The starting design was an 82-residue minibinder that laid its β-strands across helices, strands and loops of the target, a putative dipeptidase from Acetobacter (possibly a single domain of it).

Target sequence: MEYAEFPALPGTRWSDRLKDVRPAQGAIGLEGACPAYLSAMVSNPTQVLNIIDAVREVKSPHEISRIAWTSDVMTQALAMMLGAVKNGTMVAHAIAGVTPYFYQRCLTEAPNYNVMSTHAAGLIQPPAYTDDPHNFSCLTAPCEPGGPFLGLIAGKINGYGAEIERTFFLEHVPEEARKPFDTMMEMRHKAYSMLKPGAVGSDIDAACLAIAKKAGYDTPLHRTGHSFGVTSHEAPFLAIGEDNVIQPGMLFSIEPGIYISGKAGFRHSDTVLVTETGYEILTKYPDDKEELTLA

Starting binder: MKKLVEVNIIYYSPDDFELESFLLEYDVDPDDKEEVKELIEDILEFYGVDDEVEVVKKEDVYVVEVDLDDGDELEAAFIIEE

Co-folded model of the target and the binder:
Amino acid sequence: MEYAEFPALPGTRWSDRLKDVRPAQGAIGLEGACPAYLSAMVSNPTQVLNIIDAVREVKSPHEISRIAWTSDVMTQALAMMLGAVKNGTMVAHAIAGVTPYFYQRCLTEAPNYNVMSTHAAGLIQPPAYTDDPHNFSCLTAPCEPGGPFLGLIAGKINGYGAEIERTFFLEHVPEEARKPFDTMMEMRHKAYSMLKPGAVGSDIDAACLAIAKKAGYDTPLHRTGHSFGVTSHEAPFLAIGEDNVIQPGMLFSIEPGIYISGKAGFRHSDTVLVTETGYEILTKYPDDKEELTLA
Amino acid sequence: MKKLVEVNIIYYSPDDFELESFLLEYDVDPDDKEEVKELIEDILEFYGVDDEVEVVKKEDVYVVEVDLDDGDELEAAFIIEE
């Protein structure tokens, strides 16, 4: 790879630096995020290729090691957060210990810790908020017996992210929650049964969508999965219209969900590595409704 | 002595959300609602929120929720610790 630094010296312009690195002849490939004014400074034919984005889709062993450790930290943070949930606990109190725990793990276990690229938080939705997967306007709401609740831990260490989410219950499982939870679990099991090298991302999403529709539920409010890297949501995606072929070394959030407008939402999410023959769940935590019913 | 500790700041977009949370303690009287409100407004200016915001206090927690352009939202929570 050839590059040139942009010096801090007065009078240096982008057009000057581009002359140093562009080929004298031939086409130039551009990333889709290239500013139009920069592409206008070259006389070469240009084509959008997104090569860097494509290279980032398959993680190196080093990246996998970082994400696996981050996934373990997030899983333990989820266990701690859920352990703070009791009848009457305000959401803000249940989540407040997550960030201090995360940084304590980083300070003691991450020798190359970079504070500028490291952060994490916990979130909880009480039942009334779960029908919108993005509504966390519930920080002062109490946790009361029943469910479904959503618990989420997401974060990055040195810029590499992971997340874990669980639909959980406090003290008992409401009868009306059983069918949607079991439907979500069927979608989750289907996604995992298909997740291996050679699979197509859109096929997995379509299979999950078909299960939700057959059970009588609306189209899910989000795609079945997305990847992680130096960004929290990046290609490849497990979504209708995304025909990427799954390869070993890809990472996904696997998060099929069931949403019942005005009533409740149900989802689990895990950080999952695609292996040579299948997959490995990096965020290992109980996923059945009995184990996820807190005392 | 009591201190004000950040729990999280969450930025929501239609397709995603971003979490920011730091181990920050603030030099403010945590029982002085007006002083805490001014501090929170100063913090939110960093995120492009220039207008006065409604800060809700419930027990030992301060919460702010702001609707932004294009359906984006911002939420922040701060807790009083002994």
């Amino acid at each position: 790879m050839e590059y040139a630094e942009f010096p801090a010296l007065p009078g240096t312009r982008w057009s000057d630096r581009l002359k140093d690195v562009r080929p004298a002849q031939g086409a130039i490939g551009l990333e889709g995020a290239c500013p139009a004014y920069l592409s206008a400074m070259v006389s070469n034919p240009t084509q959008v290729l997104n090569i860097i984005d494509a290279v980032r889709e398959v993680k190196s062993p080093h990246e996998i090691s970082r994400i696996a450790w981050t996934s373990d930290v997030m899983t333990q943070a989820l266990a701690m957060m859920l352990g703070a949930v009791k009848n009457g606990t305000m959401v803000a109190h249940a989540i407040a210990g997550v960030t201090p725990y995360f940084y304590q793990r980083c300070l003691t276990e991450a020798p190359n810790y970079n504070v500028m690229s490291t952060h994490a938080a916990g979130l909880i939705q009480p039942p009334a908020y779960t029908d919108d997967p993005h509504n966390f306007s519930c920080l002062t709401a109490p946790c009361e017996p029943g469910g479904p609740f959503l618990g989420l831990i997401a974060g990055k260490i040195n810029g590499y992210g992971a997340e874990i989410e669980r639909t959980f219950f406090l003290e008992h499982v409401p009868e009306e929650a059983r069918k949607p939870f079991d439907t979500m679990m069927e979608m989750r099991h289907k996604a995992y049964s298909m997740l291996k090298p050679g699979a197509v991302g859109s096929d997995i999403d379509a299979a999950c969508l078909a299960i939700a529709k057959k059970a009588g539920y609306d189209t899910p409010l989000h795609r079945t999965g997305h990847s992680f890297g130096v960004t929290s949501h990046e290609a490849p995606f497990l979504a209708i219209g995304e025909d990427n072929v799954i390869q070993p070394g890809m990472l996904f959030s696997i998060e099929p969900g069931i949403y019942i407008s005005g009533k409740a939402g149900f989802r689990h999410s895990d950080t999952v590595l695609v292996t040579e023959t299948g997959y490995e769940i990096l965020t290992k935590y109980p996923d059945d409704k009995e184990e996820l019913t807190l005392a | 002595m009591k201190k004000l500790v950040e729990v999280n700041i969450i930025y929501y977009s239609p397709d995603d959300f971003e979490l920011e949370s730091f181990l920050l303690e603030y030099d403010v009287d945590p029982d002085d609602k007006e002083e805490v409100k001014e501090l929170i407004e100063d913090i939110l200016e960093f995120y492009g929120v220039d207008d006065e915001v409604e800060v809700v206090k419930k027990e030992d927690v301060y919460v702010v929720e702001v609707d932004l352009d294009d359906g984006d939202e911002l939420e922040a929570a701060f807790i009083i610790e002994e």

All structures and binding outcomes here came from computational prediction, and none was tested experimentally.

In the binder's second strand, Phe17 and Leu19 rested on target Leu123, Ser21 hydrogen-bonded to target Thr99, and Leu23 lay against target Pro100 and Tyr103. Binder residues Lys58 to Val61 gathered around target Met90 and His93, while binder Val63 and Glu75 met the target loop running from His134 to Thr140. This design was the initial reference, and each round mutated the best design so far.

Round 1 tried D15S/D60Y, which was predicted to be damaging. Both positions lay in binder loops: Asp15 had no stable contact, whereas Asp60 hydrogen-bonded to and packed against target His93. The mutant could not be placed on the target with confidence. A bulky ring replacing that carboxylate was a plausible cause, though the two mutations were not separated.

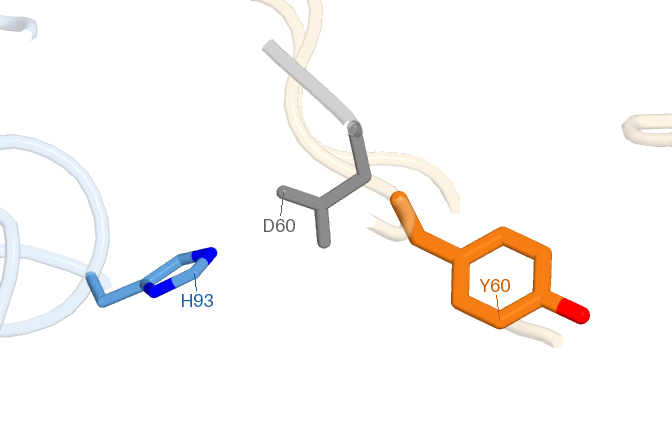
D60Y beside target His93, with the old side chain gray, the new one orange and target residues blue. The close-ups each come from a single predicted structure, whose polar contacts are dashed; a bond that most other predictions lack is treated as absent in the text.

In round 2, D16G/F17M in the second strand was predicted to be tolerated, with no real change, and was not kept. Position 16 had no steady contact before or after. Met17 preserved phenylalanine's packing on target Leu123 and also reached His134, suggesting that a flexible hydrophobic side chain could stand in for the ring.

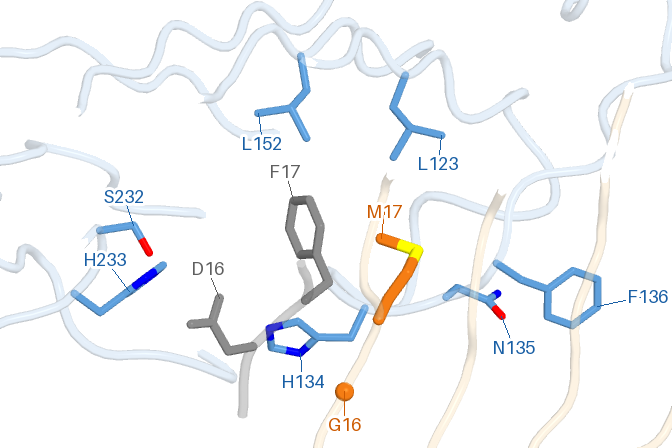
D16G/F17M near target Leu123, His134 and Phe136.

Round 3 brought E6N/Y12K to the first strand; the pair was predicted to be advantageous and became the reference. Asn6 grazed target Thr99, where glutamate had made no lasting contact, and Lys12 traded tyrosine's packing on target Phe136 for light contact with it and His134. The gain may have come from neighbors, since binder Val7 formed a backbone hydrogen bond to target Thr99 and binder Asn8 bonded to the backbone of target Gly122. Neither mutation could be credited alone.

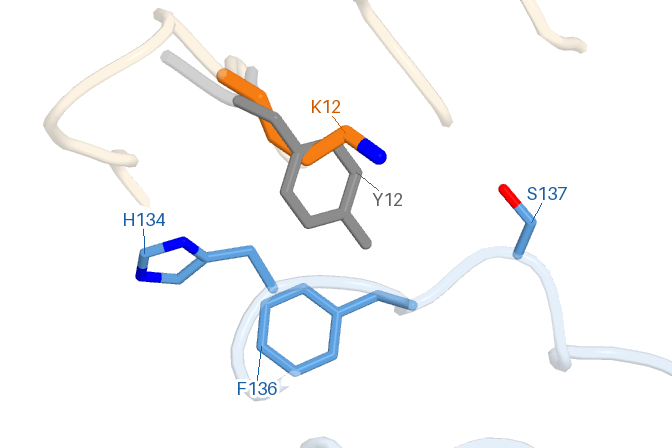
Y12K beside target His134, Phe136 and Ser137.

D60Q, in round 4, was predicted to be damaging. Glutamine lost both the hydrogen bond and the packing on target His93, and a new bond from the backbone of binder Glu59 to that histidine did not compensate. This single mutation suggested that aspartate's short reach, its negative charge or both suited the imidazole.

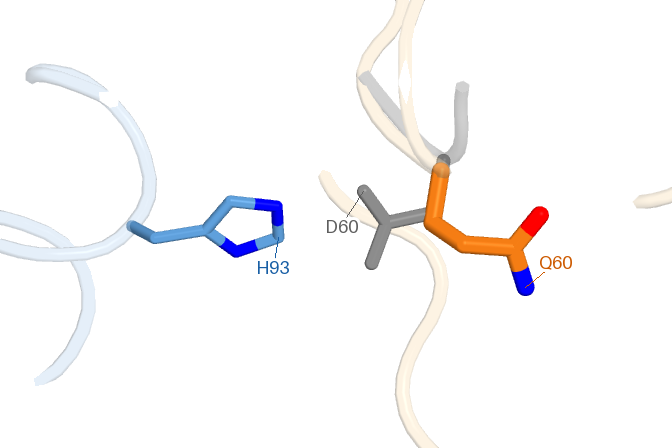
D60Q beside target His93.

The prediction for V61L in round 5 was also damaging. In the fourth strand, Val61 had nestled against target Met90, Ala92 and His93. Leucine kept the first two but lost His93, and binder Asn8 lost its bond to target Gly122. The site appeared to fit a compact, β-branched side chain better than a longer one.

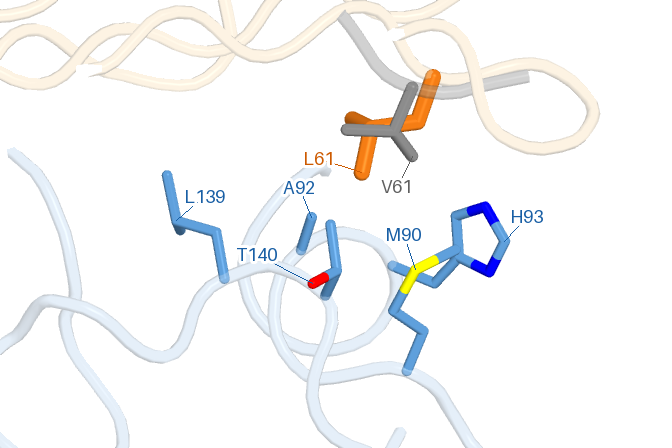
V61L among target Met90, Ala92 and His93.

Round 6 combined D60A/I79T and was predicted to be severely damaging. Ala60 could not hydrogen-bond through its side chain and lost touch with target His93. In the fifth strand, Ile79 had packed on target His93 and Ala96, but the smaller, polar threonine only brushed Ala96. Stripping two partners from the same histidine probably contributed, as may the loss of the Val7 and Asn8 hydrogen bonds gained in round 3.

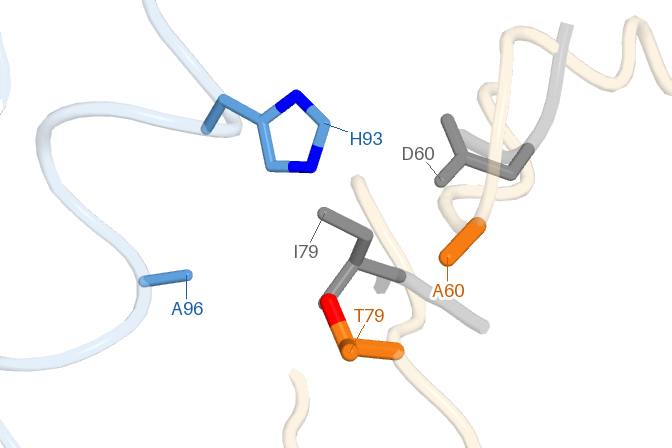
D60A/I79T beside target His93 and Ala96.

S21Q/E59Q, in round 7, was likewise predicted to be severely damaging. Gln21 retained serine's contacts with target Thr99, but the position lost backbone-mediated hydrogen bonds to target Tyr103 and Ala120, and those same Val7 and Asn8 bonds disappeared. In the loop, Gln59 packed on target Met90 as glutamate had. The longer side chain at 21 may have displaced the second strand, although the lost charge at 59 could also have mattered.

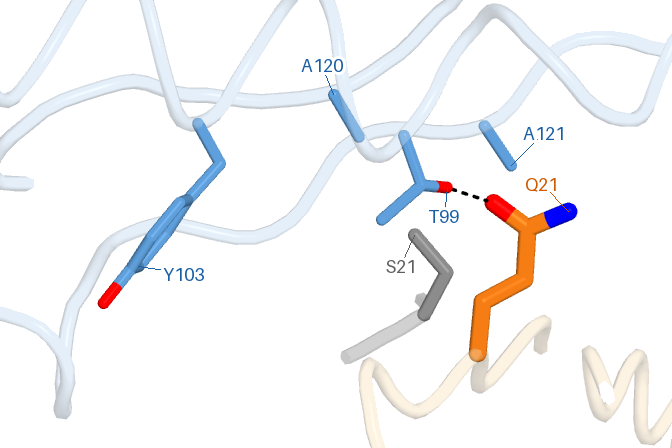
S21Q near target Thr99, Tyr103, Ala120 and Ala121.

Round 8 made the single mutation L19M, which was predicted to be advantageous and was carried forward. Methionine kept leucine's packing on target Ala121 and Leu123, and nearby binder Phe17 gained contact with target Leu152. Several hydrogen bonds were lost, including one from the backbone at 19 to target His119 and the Ser21 bonds to target Tyr103 and Ala120, so those were evidently dispensable. An unbranched side chain may have conformed better to this hydrophobic patch.

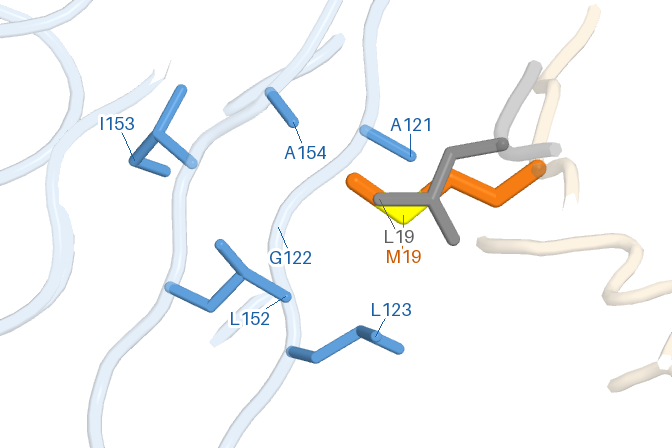
L19M near target Ala121, Leu123, Leu152 and Ala154.

For N8S/D16G in round 9, the prediction was neutral: the pair was tolerated, and the reference stayed. Ser8 gave up asparagine's bond to target Gly122 and only skimmed Ile95 and Leu139, while Gly16 lost the packing that aspartate had by then made on target His233. New contacts, including binder Ile10 on target Leu139, may have offset these losses.

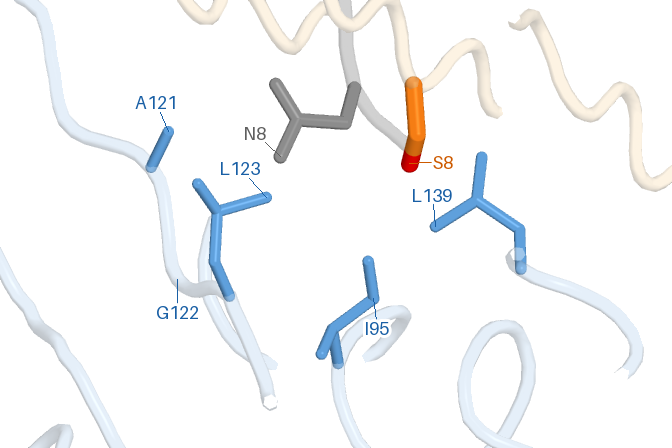
N8S near target Ile95, Gly122 and Leu139.

In round 10, V63A was predicted to be advantageous, giving a new reference. Valine in the fourth strand had packed on target Thr140, which alanine hardly reached. Meanwhile, binder Ile10 gained target Leu139 and binder Asn6 bonded to the backbone of target Ala96, although Asn8 lost its bond to target Gly122. Removing bulk may have let the sheet settle, but similar shifts had appeared in round 9 without benefit, so the contacts left the gain partly unexplained.

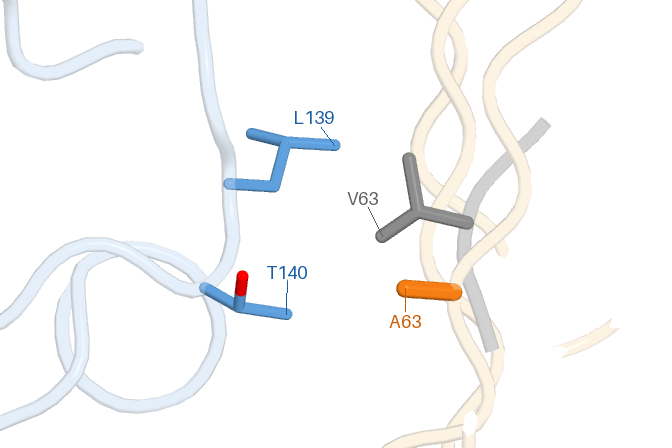
V63A beside target Leu139 and Thr140.

Round 11 tested D15N/D16R/F22V/E65G, a set predicted to be damaging. Positions 15 and 16 lost their faint contact with target His134, position 22 still grazed target Thr99, and position 65 remained out of contact. Binder Met19 also lost target Ala154. Removing acidic groups near a histidine, or weakening the fourth strand with glycine, might have been responsible, but no single cause stood out.

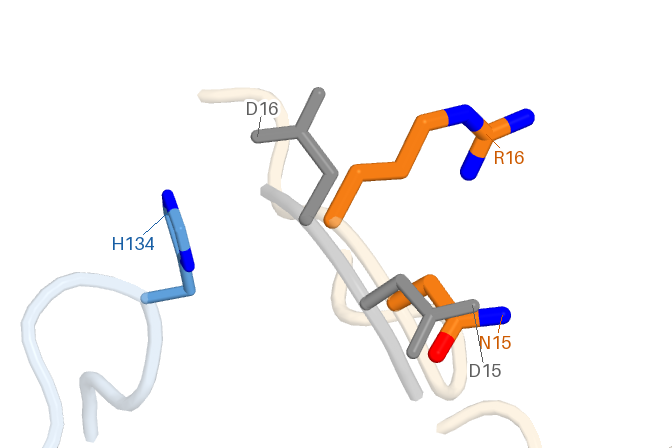
D15N/D16R near target His134.

K12L/Y62F/E65K/V66K followed in round 12 and was predicted to be advantageous, so all four mutations were retained. Leu12 packed on target Asn135, which lysine had merely brushed. Lys65 hydrogen-bonded to the backbone of target Ser137, where glutamate had made no stable contact; a lysine amine can donate to a backbone carbonyl, as a carboxylate cannot. Positions 62 and 66 stayed off the interface. Binder Asp15 and Glu75 added bonds to target His134 and Ser137, respectively, so a closer hold on this loop was the likely benefit, though no mutation was isolated.

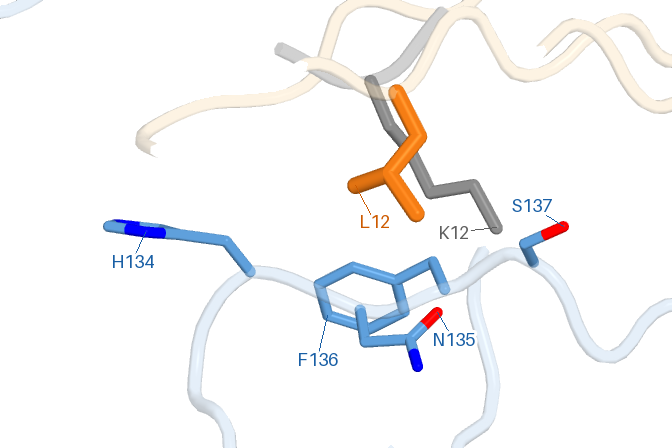
K12L beside target His134, Asn135, Phe136 and Ser137.

E20R, in round 13, was predicted to be tolerated without any gain and was left out. Neither side chain at this second-strand position steadily touched the target, which may explain why reversing the charge mattered little, even though binder Ser21 lost its bond to target Thr99.

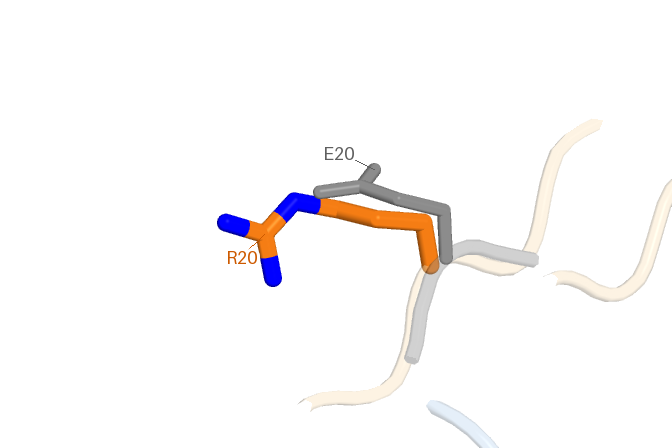
E20R, with no target residue close enough to draw.

Round 14 tried E73L in the fifth strand, which was also predicted to be tolerated, leaving the reference unchanged. Glutamate and leucine both just skirted target Ser137, apparently too distant for their chemistry to count.

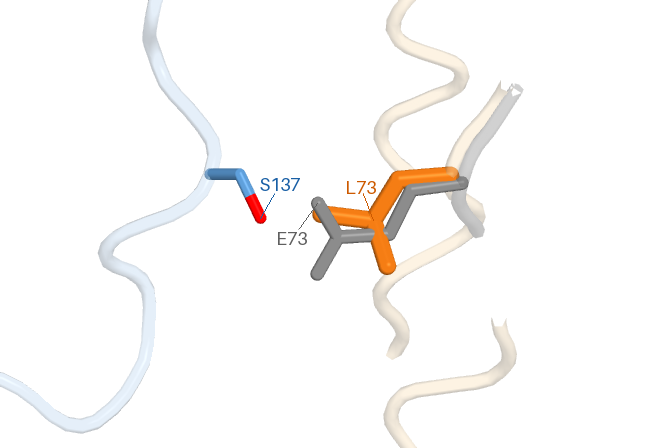
E73L near target Ser137.

The best design was therefore that of round 12, carrying E6N/Y12L/L19M/Y62F/V63A/E65K/V66K relative to the start. It was predicted to bind far better than the starting design, with a confidently modelled interface.

Final binder: MKKLVNVNIIYLSPDDFEMESFLLEYDVDPDDKEEVKELIEDILEFYGVDDEVEVVKKEDVFAVKKDLDDGDELEAAFIIEE

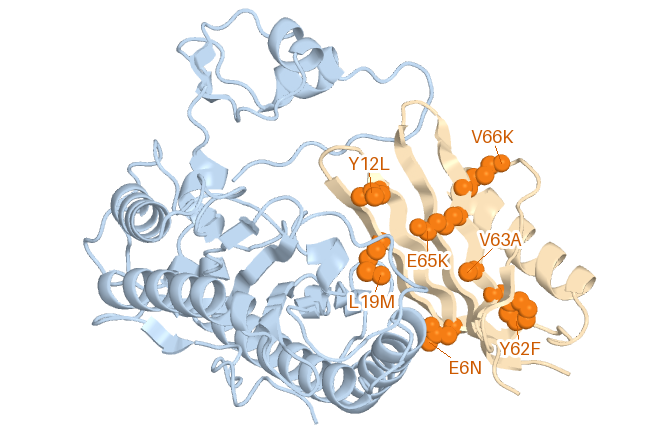
The final complex, with the target pale blue, the binder pale orange and side chains differing from the start as orange spheres.

Overall, the predictions favored a binder that held three parts of this target. Around target Met90, Ala92 and His93, they favored a short acidic Asp60 and a compact Val61. Across target Ala121, Leu123 and Thr99, they favored hydrophobic side chains at binder positions 17 and 19, with methionine preferred to leucine at 19, and a small polar Ser21. Along the target loop from His134 to Thr140, the favored arrangement combined packing from binder Ile10, Leu12 and Ala77, a small Ala63, and hydrogen bonds from Asp15, Lys65 and Glu75, mostly to the target backbone. The mutations to avoid were replacing Asp60 and lengthening Val61 and, less certainly because they came with other mutations, enlarging Ser21 or making Ile79 smaller and polar. The substitutions tried at the peripheral positions 20 and 73 offered no predicted benefit.